# Designing a minibinder against a phosphate-binding protein

A helical surface that mixes exposed hydrophobic side chains with lysines poses a double problem. A binder must cover the nonpolar groups, yet leave the charges solvated or paired. Such a site was studied here on a phosphate ABC transporter substrate-binding protein from Oxalobacteraceae, using a helical minibinder of 66 residues.

Target sequence: MPRHTLPSLLLALACCQPAWALSGEMVVIVSARNATDALRADQVADIFLGQSGRFPDGAQASAVDQPIGAAQRDAFYLKVAAKSPALLKAYWTKMIFTGRGQPPREVPDSAAVRRLVADNPGLIGYIDRDALDASVKPVLVVR

Starting binder: GPTLEEREEAAYEVAQGYDPDGANAAELYQQVIDLLGDDEYLAQLPEDEREDMKEFIEELREKARQ

In silico complex, binder last:
């Protein structure tokens, strides 16, 4: 049984990855009417963790989340705030018992987040990149 | 087994029932202390989160004595 044909086939499969796997990142969005054009990951984390209520220009900022258990939520917090789902729950447990805050409101999916953020310049959310349209603008790409 | 993640998830579920003015507040403080005040759990946290959690647990211990 020749073993030489299997390595070549595996290399070919690796080169044919679907486009969504290469660009299947998420984006953090604000309204197209928002003056903010870019944010660092630490600025985004501060807003979503309730440590800041403002965009860099001083305008009010309010986060919206995707639902607990959604893959988008888990990826967002891990990559942007270095918090696994369980560590995020521990963080909010502390905030709740100390009266320092509550998690952002949940919005069902990327399309709903985009629509809500588009209509409300003070909101910030995260969506799958493929849900992006001209009503909103990306301020951070989540890698 | 009862992992770091399982303790954190359980504590969050306890927090969902929390009302600072409710009759159950002291009971919930003790449940969270039991889950997150364990030294083996605390040792597994990143250093900055560990110090924040220790302060939180001490605050809950003080509240639970009332």
């Amino acid at each position: 049984m020749p073993r030489h044909t299997l390595p070549s086939l595996l290399l070919a499969l690796a080169c044919c990855q679907p486009a969504w796997a290469l660009s299947g990142e998420m984006v953090v969005i604000v309204s197209a009417r928002n003056a903010t054009d870019a944010l660092r990951a630490d600025q985004v984390a501060d807003i979503f963790l309730g440590q800041s209520g403002r965009f860099p220009d001083g305008a009010q900022a309010s986060a919206v989340d995707q639902p607990i258990g959604a893959a988008q939520r888990d990826a967002f917090y891990l990559k942007v705030a270095a918090k696994s789902p369980a560590l995020l729950k521990a963080y909010w447990t502390k905030m709740i018992f100390t009266g320092r805050g509550q998690p952002p409101r949940e919005v069902p999916d990327s399309a709903a987040v985009r629509r809500l953020v588009a209509d409300n310049p003070g909101l910030i959310g995260y969506i799958d990149r493929d849900a992006l349209d001209a009503s909103v603008k990306p301020v951070l790409v989540v890698r | 087994g009862p992992t770091l993640e399982e303790r954190e998830e359980a504590a969050y579920e306890v927090a969902q029932g929390y009302d600072p003015d409710g009759a159950n507040a002291a009971e919930l403080y003790q449940q969270v202390i039991d889950l997150l005040g364990d030294d083996e759990y605390l040792a597994q946290l990143p250093e900055d989160e560990r110090e924040d959690m220790k302060e939180f647990i001490e605050e809950l211990r003080e509240k639970a004595r009332q």

The starting binder approached the target stretch from K83 to T98 mainly through helices 1 and 4, with additional contacts from a loop and helix 2. A script chose the mutations, all in the binder, and each trial was built on and compared with the best design so far. All structures and outcomes below came from a structural model, and remain plausible but untested predictions.

## 1. E9Q and A11L

E9Q with A11L produced a large predicted loss and was discarded. In helix 1, E9 had packed against target K89, while A11 only grazed target T93. The variant could not be placed reliably, so the effect of removing a charge could not be separated from that of adding bulk.

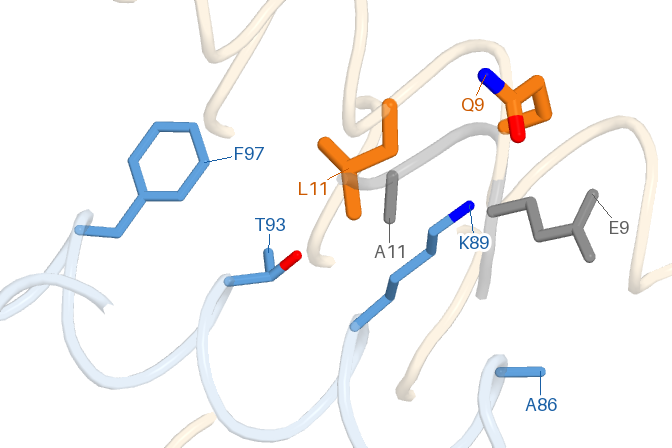
E9Q and A11L are overlaid on the earlier pose near target A86, K89, T93 and F97, with old side chains gray, new ones orange and target residues blue. Dashes in these pictures mark polar contacts in a single prediction; the discussion ignores those that don't recur across predictions.

## 2. E9R and M53F

The modelled interface deteriorated sharply with E9R and M53F. R9 still lay against target K89, now pairing like charges, and F53 in helix 4 lost the methionine's contact with target K94. Despite new packing elsewhere, binder Y12 lost its backbone hydrogen bond with target T93. Either mutation could have been responsible.

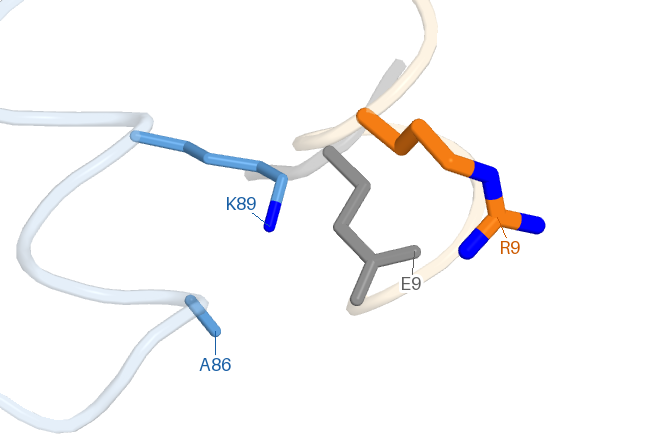
E9R is shown with target A86 and K89.

## 3. Y12Q

Y12Q was strongly disfavored by the calculation. The tyrosine, in helix 1, had packed against target I68, K89 and W92, besides making the hydrogen bond with T93. With glutamine, no dependable pose emerged, suggesting that a flexible amide could not replace the broad aromatic surface.

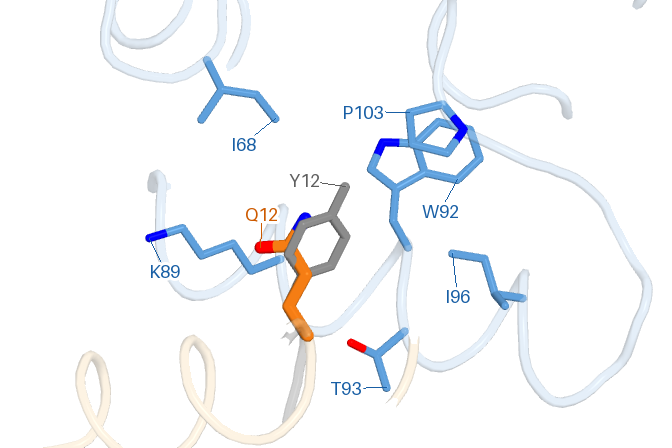
Y12Q is shown among target I68, K89, W92, T93, I96 and P103.

## 4. A15V and F56M

A15V and F56M together were predicted to destabilize the complex greatly. V15 in helix 1 kept the alanine's contacts with target T93, I96 and F97. M56 in helix 4 still reached target K94 and T98, but no longer F97. Binder Y12 lost both target W92 and its hydrogen bond, and a new salt bridge from binder D52 to K94 apparently did not compensate.

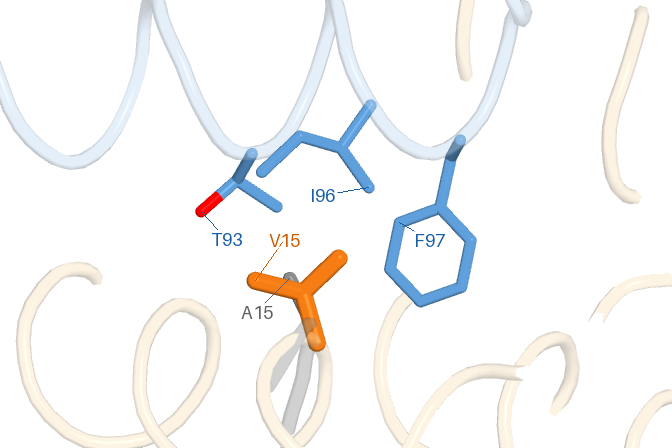
A15V is shown against target T93, I96 and F97.

## 5. Y29R and G37S

Y29R with G37S gave a predicted gain and became the best design so far. Both lay in helix 2, where R29 packed on target F97 as the tyrosine had, and position 37 stayed clear of the target. Elsewhere, binder P46 met target L87 and binder E49 gained a salt bridge to target K94, while binder E5 left target A86. Serine may have steadied the helix relative to glycine, but neither mutation could be credited individually.

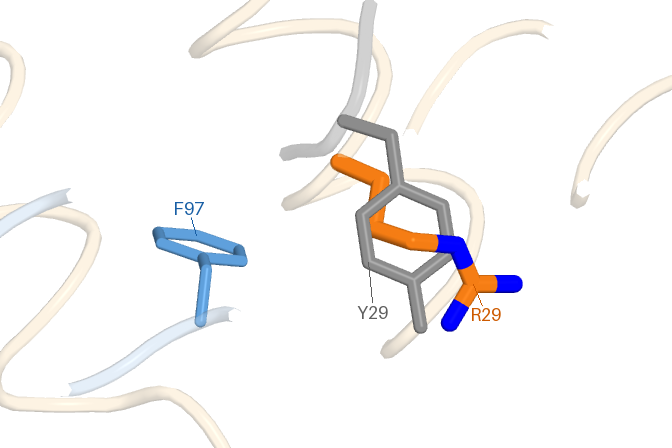
Y29R is shown beside target F97.

## 6. Y18L and F56W

Y18L combined with F56W was expected to hurt severely. Y18, in the loop after helix 1, had rested on target F97, and F56 on target K94, F97 and T98. The model found no convincing arrangement once one ring was removed and the other enlarged, leaving the individual effects unresolved.

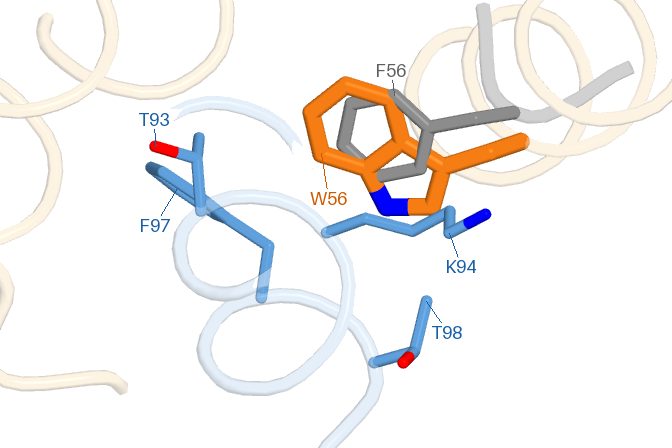
F56W is shown with target T93, K94, F97 and T98.

## 7. E49P and F56R

A large predicted loss followed E49P and F56R. E49 had formed salt bridges with target K83 and K94 and packed on target L87. Proline removed that charge and may have distorted helix 4, while arginine put a positive charge where F56 had lain against K94 and F97. The variant's pose was too uncertain to distinguish these possibilities.

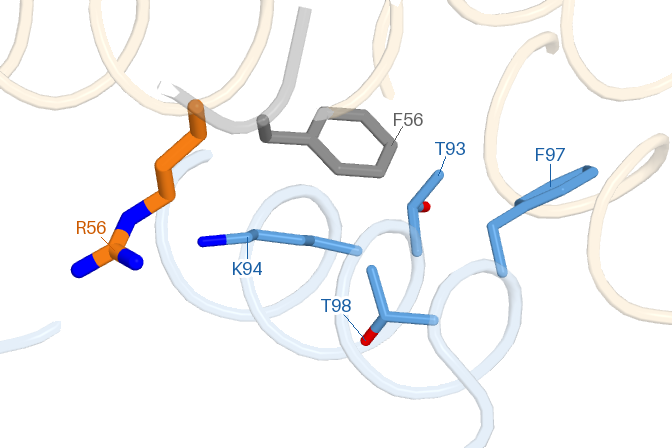
F56R is shown with target T93, K94, F97 and T98.

## 8. E8F

The modelled interface improved with E8F, which was carried forward. Like the glutamate, F8 in helix 1 packed on target A86 and A90. Alanines offer a carboxylate no complementary charge, so a nonpolar ring probably covered them more favorably. Binder E5, E9 and F56 also gained packing on target A86, K89 and T93, respectively, although binder P46 left target L87.

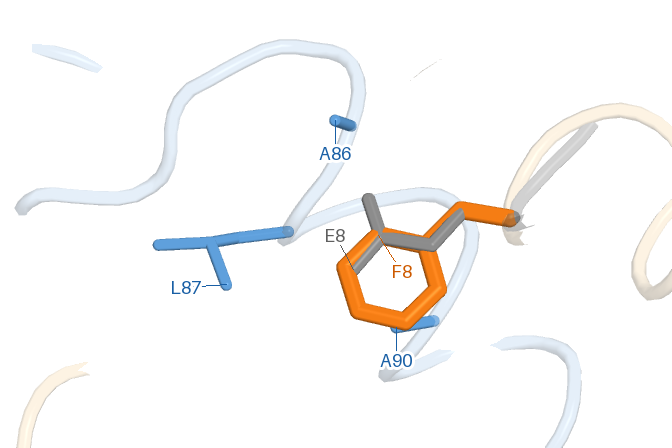
E8F is shown facing target A86, L87 and A90.

## 9. Y12N and F56Y

The calculation strongly disfavored Y12N with F56Y, and yielded no trustworthy pose. Asparagine removed the ring that had covered target I68, K89 and W92, while tyrosine added a hydroxyl to the ring lying on target T93, K94, F97 and T98. Given trial 3, the change at position 12 might have sufficed, so F56Y could not be judged.

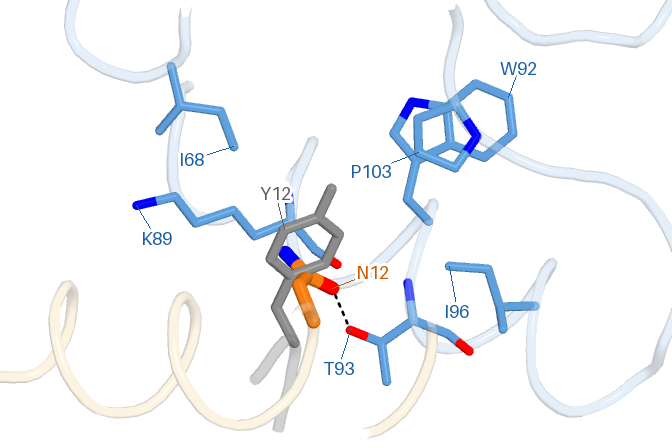
Y12N is shown among target I68, K89, W92, T93, I96 and P103.

## 10. V14L and A15F

V14L and A15F were predicted to destabilize the complex substantially. L14 lost the valine's marginal contact with target F97, and F15 kept target I96 and F97 but lost T93. The whole binder shifted, moving its F8 from target A86 and A90 onto K89. The added bulk may have prevented helix 1 from seating as before.

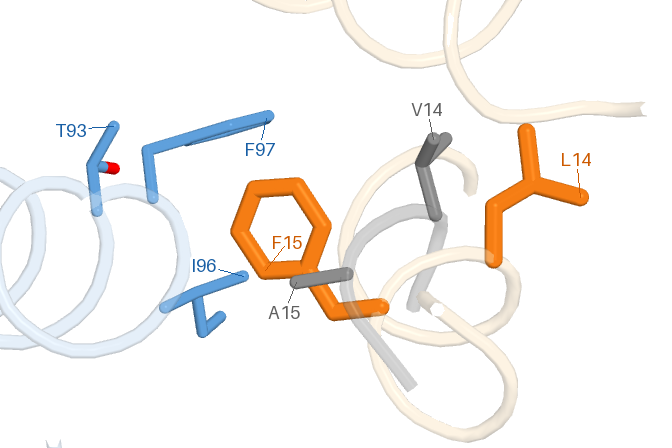
A15F and V14L are shown near target T93, I96 and F97, with the old binder overlaid on the new pose.

## 11. Y18W and Y41D

Y18W with Y41D was favored by the calculation, and the pair was retained. W18 packed on target I96 and F97, as Y18 had in the preceding design, while position 41 in helix 3 made no lasting target contact. Binder L28 and R29 loosened from F97, and binder E5 from target A86. The larger indole may have covered the hydrophobic pair better, but a contribution from D41 could not be excluded.

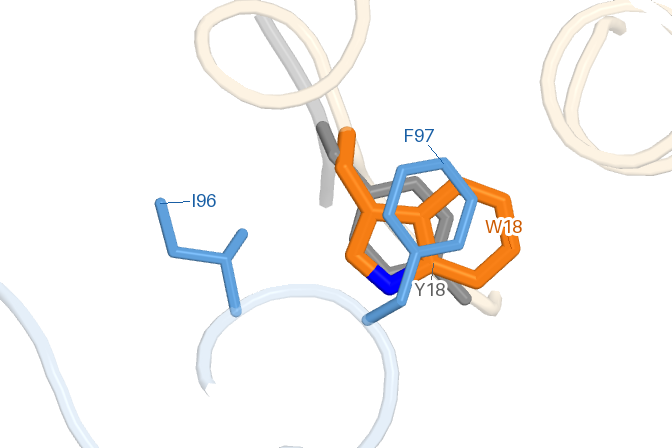
Y18W is shown against target I96 and F97.

## 12. A15F

On its own, A15F caused a large predicted loss. Alanine had fitted against target T93, I96 and F97, whereas the phenylalanine variant had no credible pose. This supported the inference from trial 10 that the space was too small for a ring.

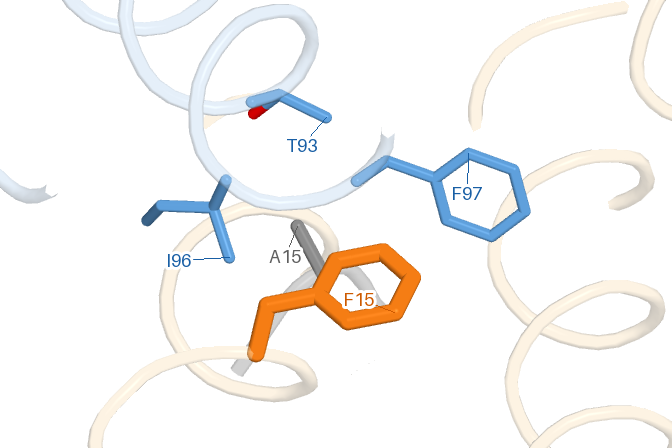
A15F is shown with target T93, I96 and F97.

## 13. L4V and E9V

The modelled interface deteriorated with L4V and E9V. V4 lost the leucine's faint contact with target A86. V9 still packed on target K89 but could not form the salt bridge that E9 had by then acquired. The missing charge or valine's modest helix propensity at either position could have contributed.

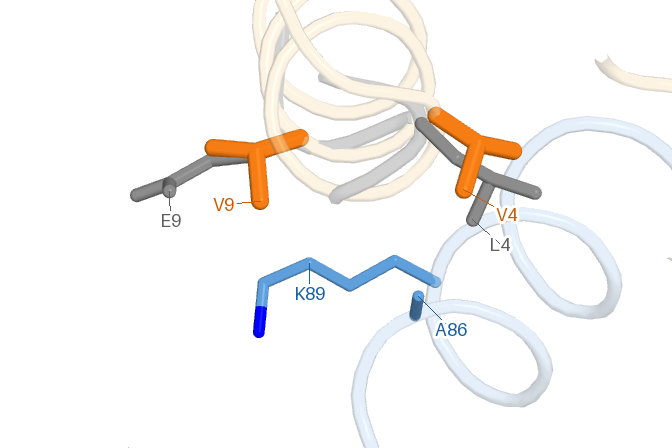
E9V and L4V are shown near target A86 and K89.

## 14. V32A

V32A left the prediction essentially unchanged and was not adopted. The alanine in helix 2 still touched target F97, suggesting that valine's extra bulk was dispensable. The salt bridge between binder E9 and target K89 disappeared without evident cost, which cautioned against attributing trial 13 to that bridge alone.

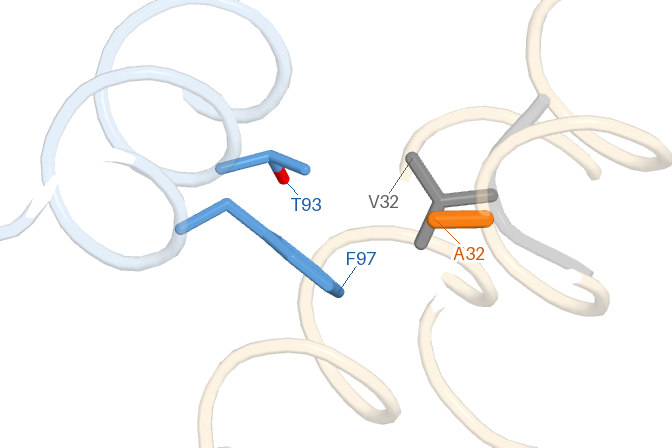
V32A is shown near target T93 and F97.

## 15. V32I and E49A

V32I with E49A was expected to hurt. I32 preserved the contact with target F97, but A49 lost the salt bridge to target K83 and most of the packing on L87. Binder P46 gained L87, while binder F56 left target T93. Loss of the glutamate was a plausible cause, though it was not tested separately.

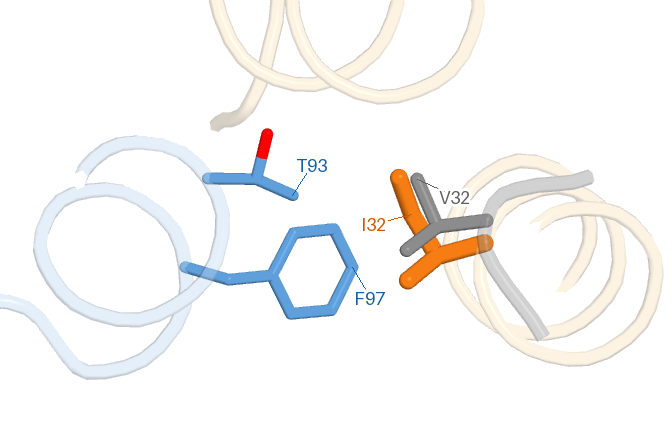
V32I is shown near target T93 and F97.

## 16. L4G

L4G was strongly disfavored. The leucine had only brushed target A86; glycine lost that contact, while binder E5 gained one there. These small changes did not explain the outcome. Glycine may have weakened the start of helix 1, as valine might have done more mildly in trial 13.

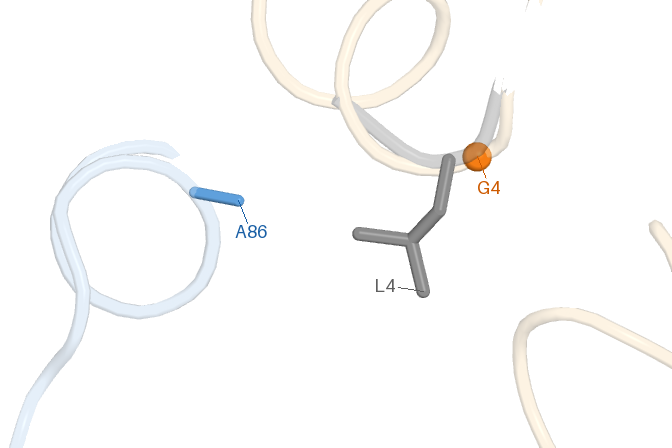
L4G is shown beside target A86.

## 17. A15V

A15V alone gave a predicted loss, though a smaller one than A15F. Valine kept the contacts with target T93, I96 and F97, but binder W18 no longer packed on I96. Even a modest enlargement thus appeared to disturb the neighboring fit.

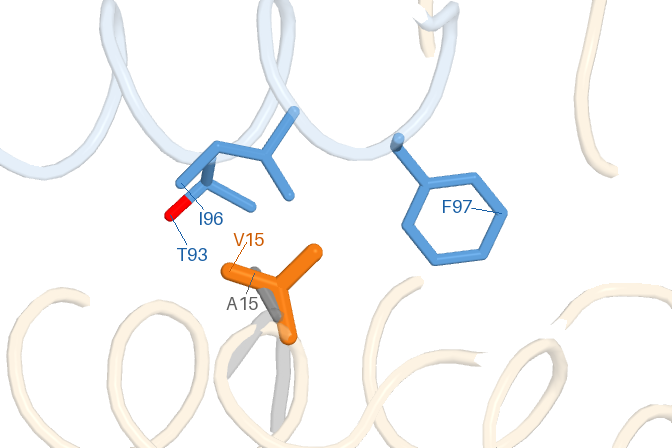
A15V is shown against target T93, I96 and F97.

## 18. R29E

The calculation was roughly indifferent to R29E, so arginine remained. E29 packed on target F97, which R29 had only skimmed, while binder F56 lost target T93. Tolerance of a charge reversal suggested that the arginine's positive charge mattered little.

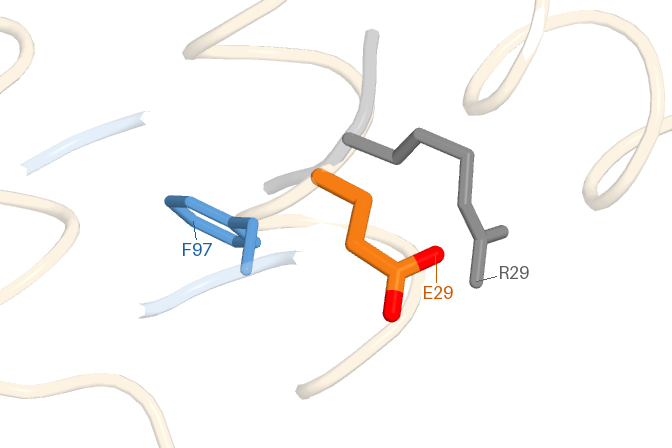
R29E is shown beside target F97.

## 19. A15E and L28F

With A15E and L28F, the modelled interface deteriorated severely, and the binder's position became uncertain. Glutamate brought bulk and charge to the close fit against target T93, I96 and F97, while phenylalanine enlarged a helix 2 residue at the margin of F97. The result agreed with the other substitutions of A15, although L28F may have contributed.

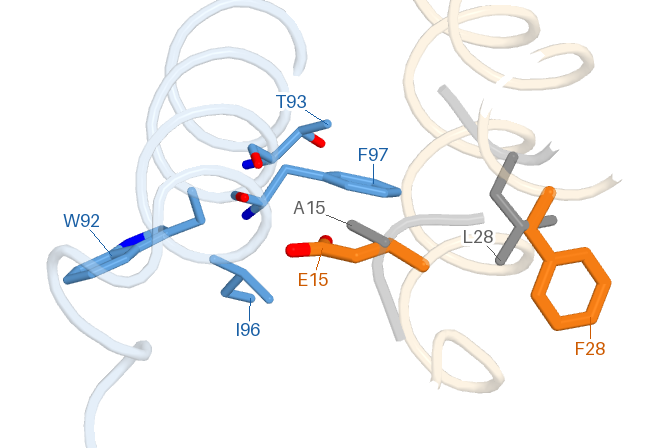
A15E and L28F are shown near target W92, T93, I96 and F97.

## The final design and the requirements of the site

The best design overall came from trial 11 and carried E8F, Y18W, Y29R, G37S and Y41D. It was strongly favored over the start, and its interface was predicted with confidence.

Final binder: GPTLEERFEAAYEVAQGWDPDGANAAELRQQVIDLLSDDEDLAQLPEDEREDMKEFIEELREKARQ

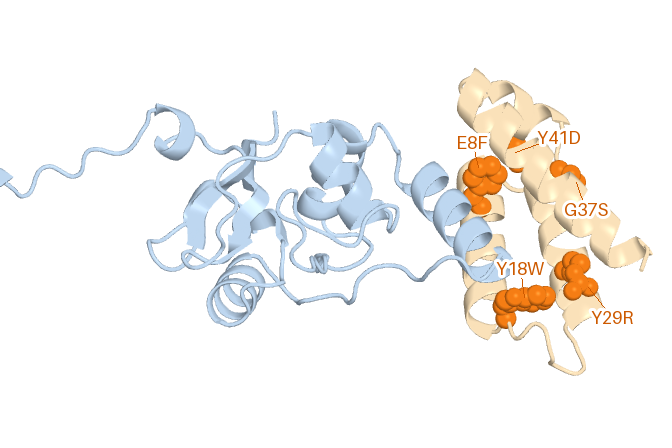
The final complex is shown with the target pale blue, the binder pale orange and side chains that differ from the start as orange spheres.

The predictions favored aromatic side chains over the target's nonpolar surfaces: binder F8 on A86 and A90, Y12 against I68, K89 and W92, and W18 on I96 and F97. Single mutations supported the first two, whereas W18 was introduced only in a pair. Binder F56 spanned target T93, K94, F97 and T98, and every variant replacing it fared much worse, although each also carried another mutation.

Around this core, the favored design paired binder E9, E49 and D52 with target K89, K83 and K94, respectively, though the value of each salt bridge was not established. Binder positions 29 and 32 tolerated the single changes tried, while position 15 appeared to need a side chain as small as alanine. The predictions argued most clearly against enlarging residue 15, exchanging the ring of Y12 for a polar amide, and placing glycine at position 4 of the first helix.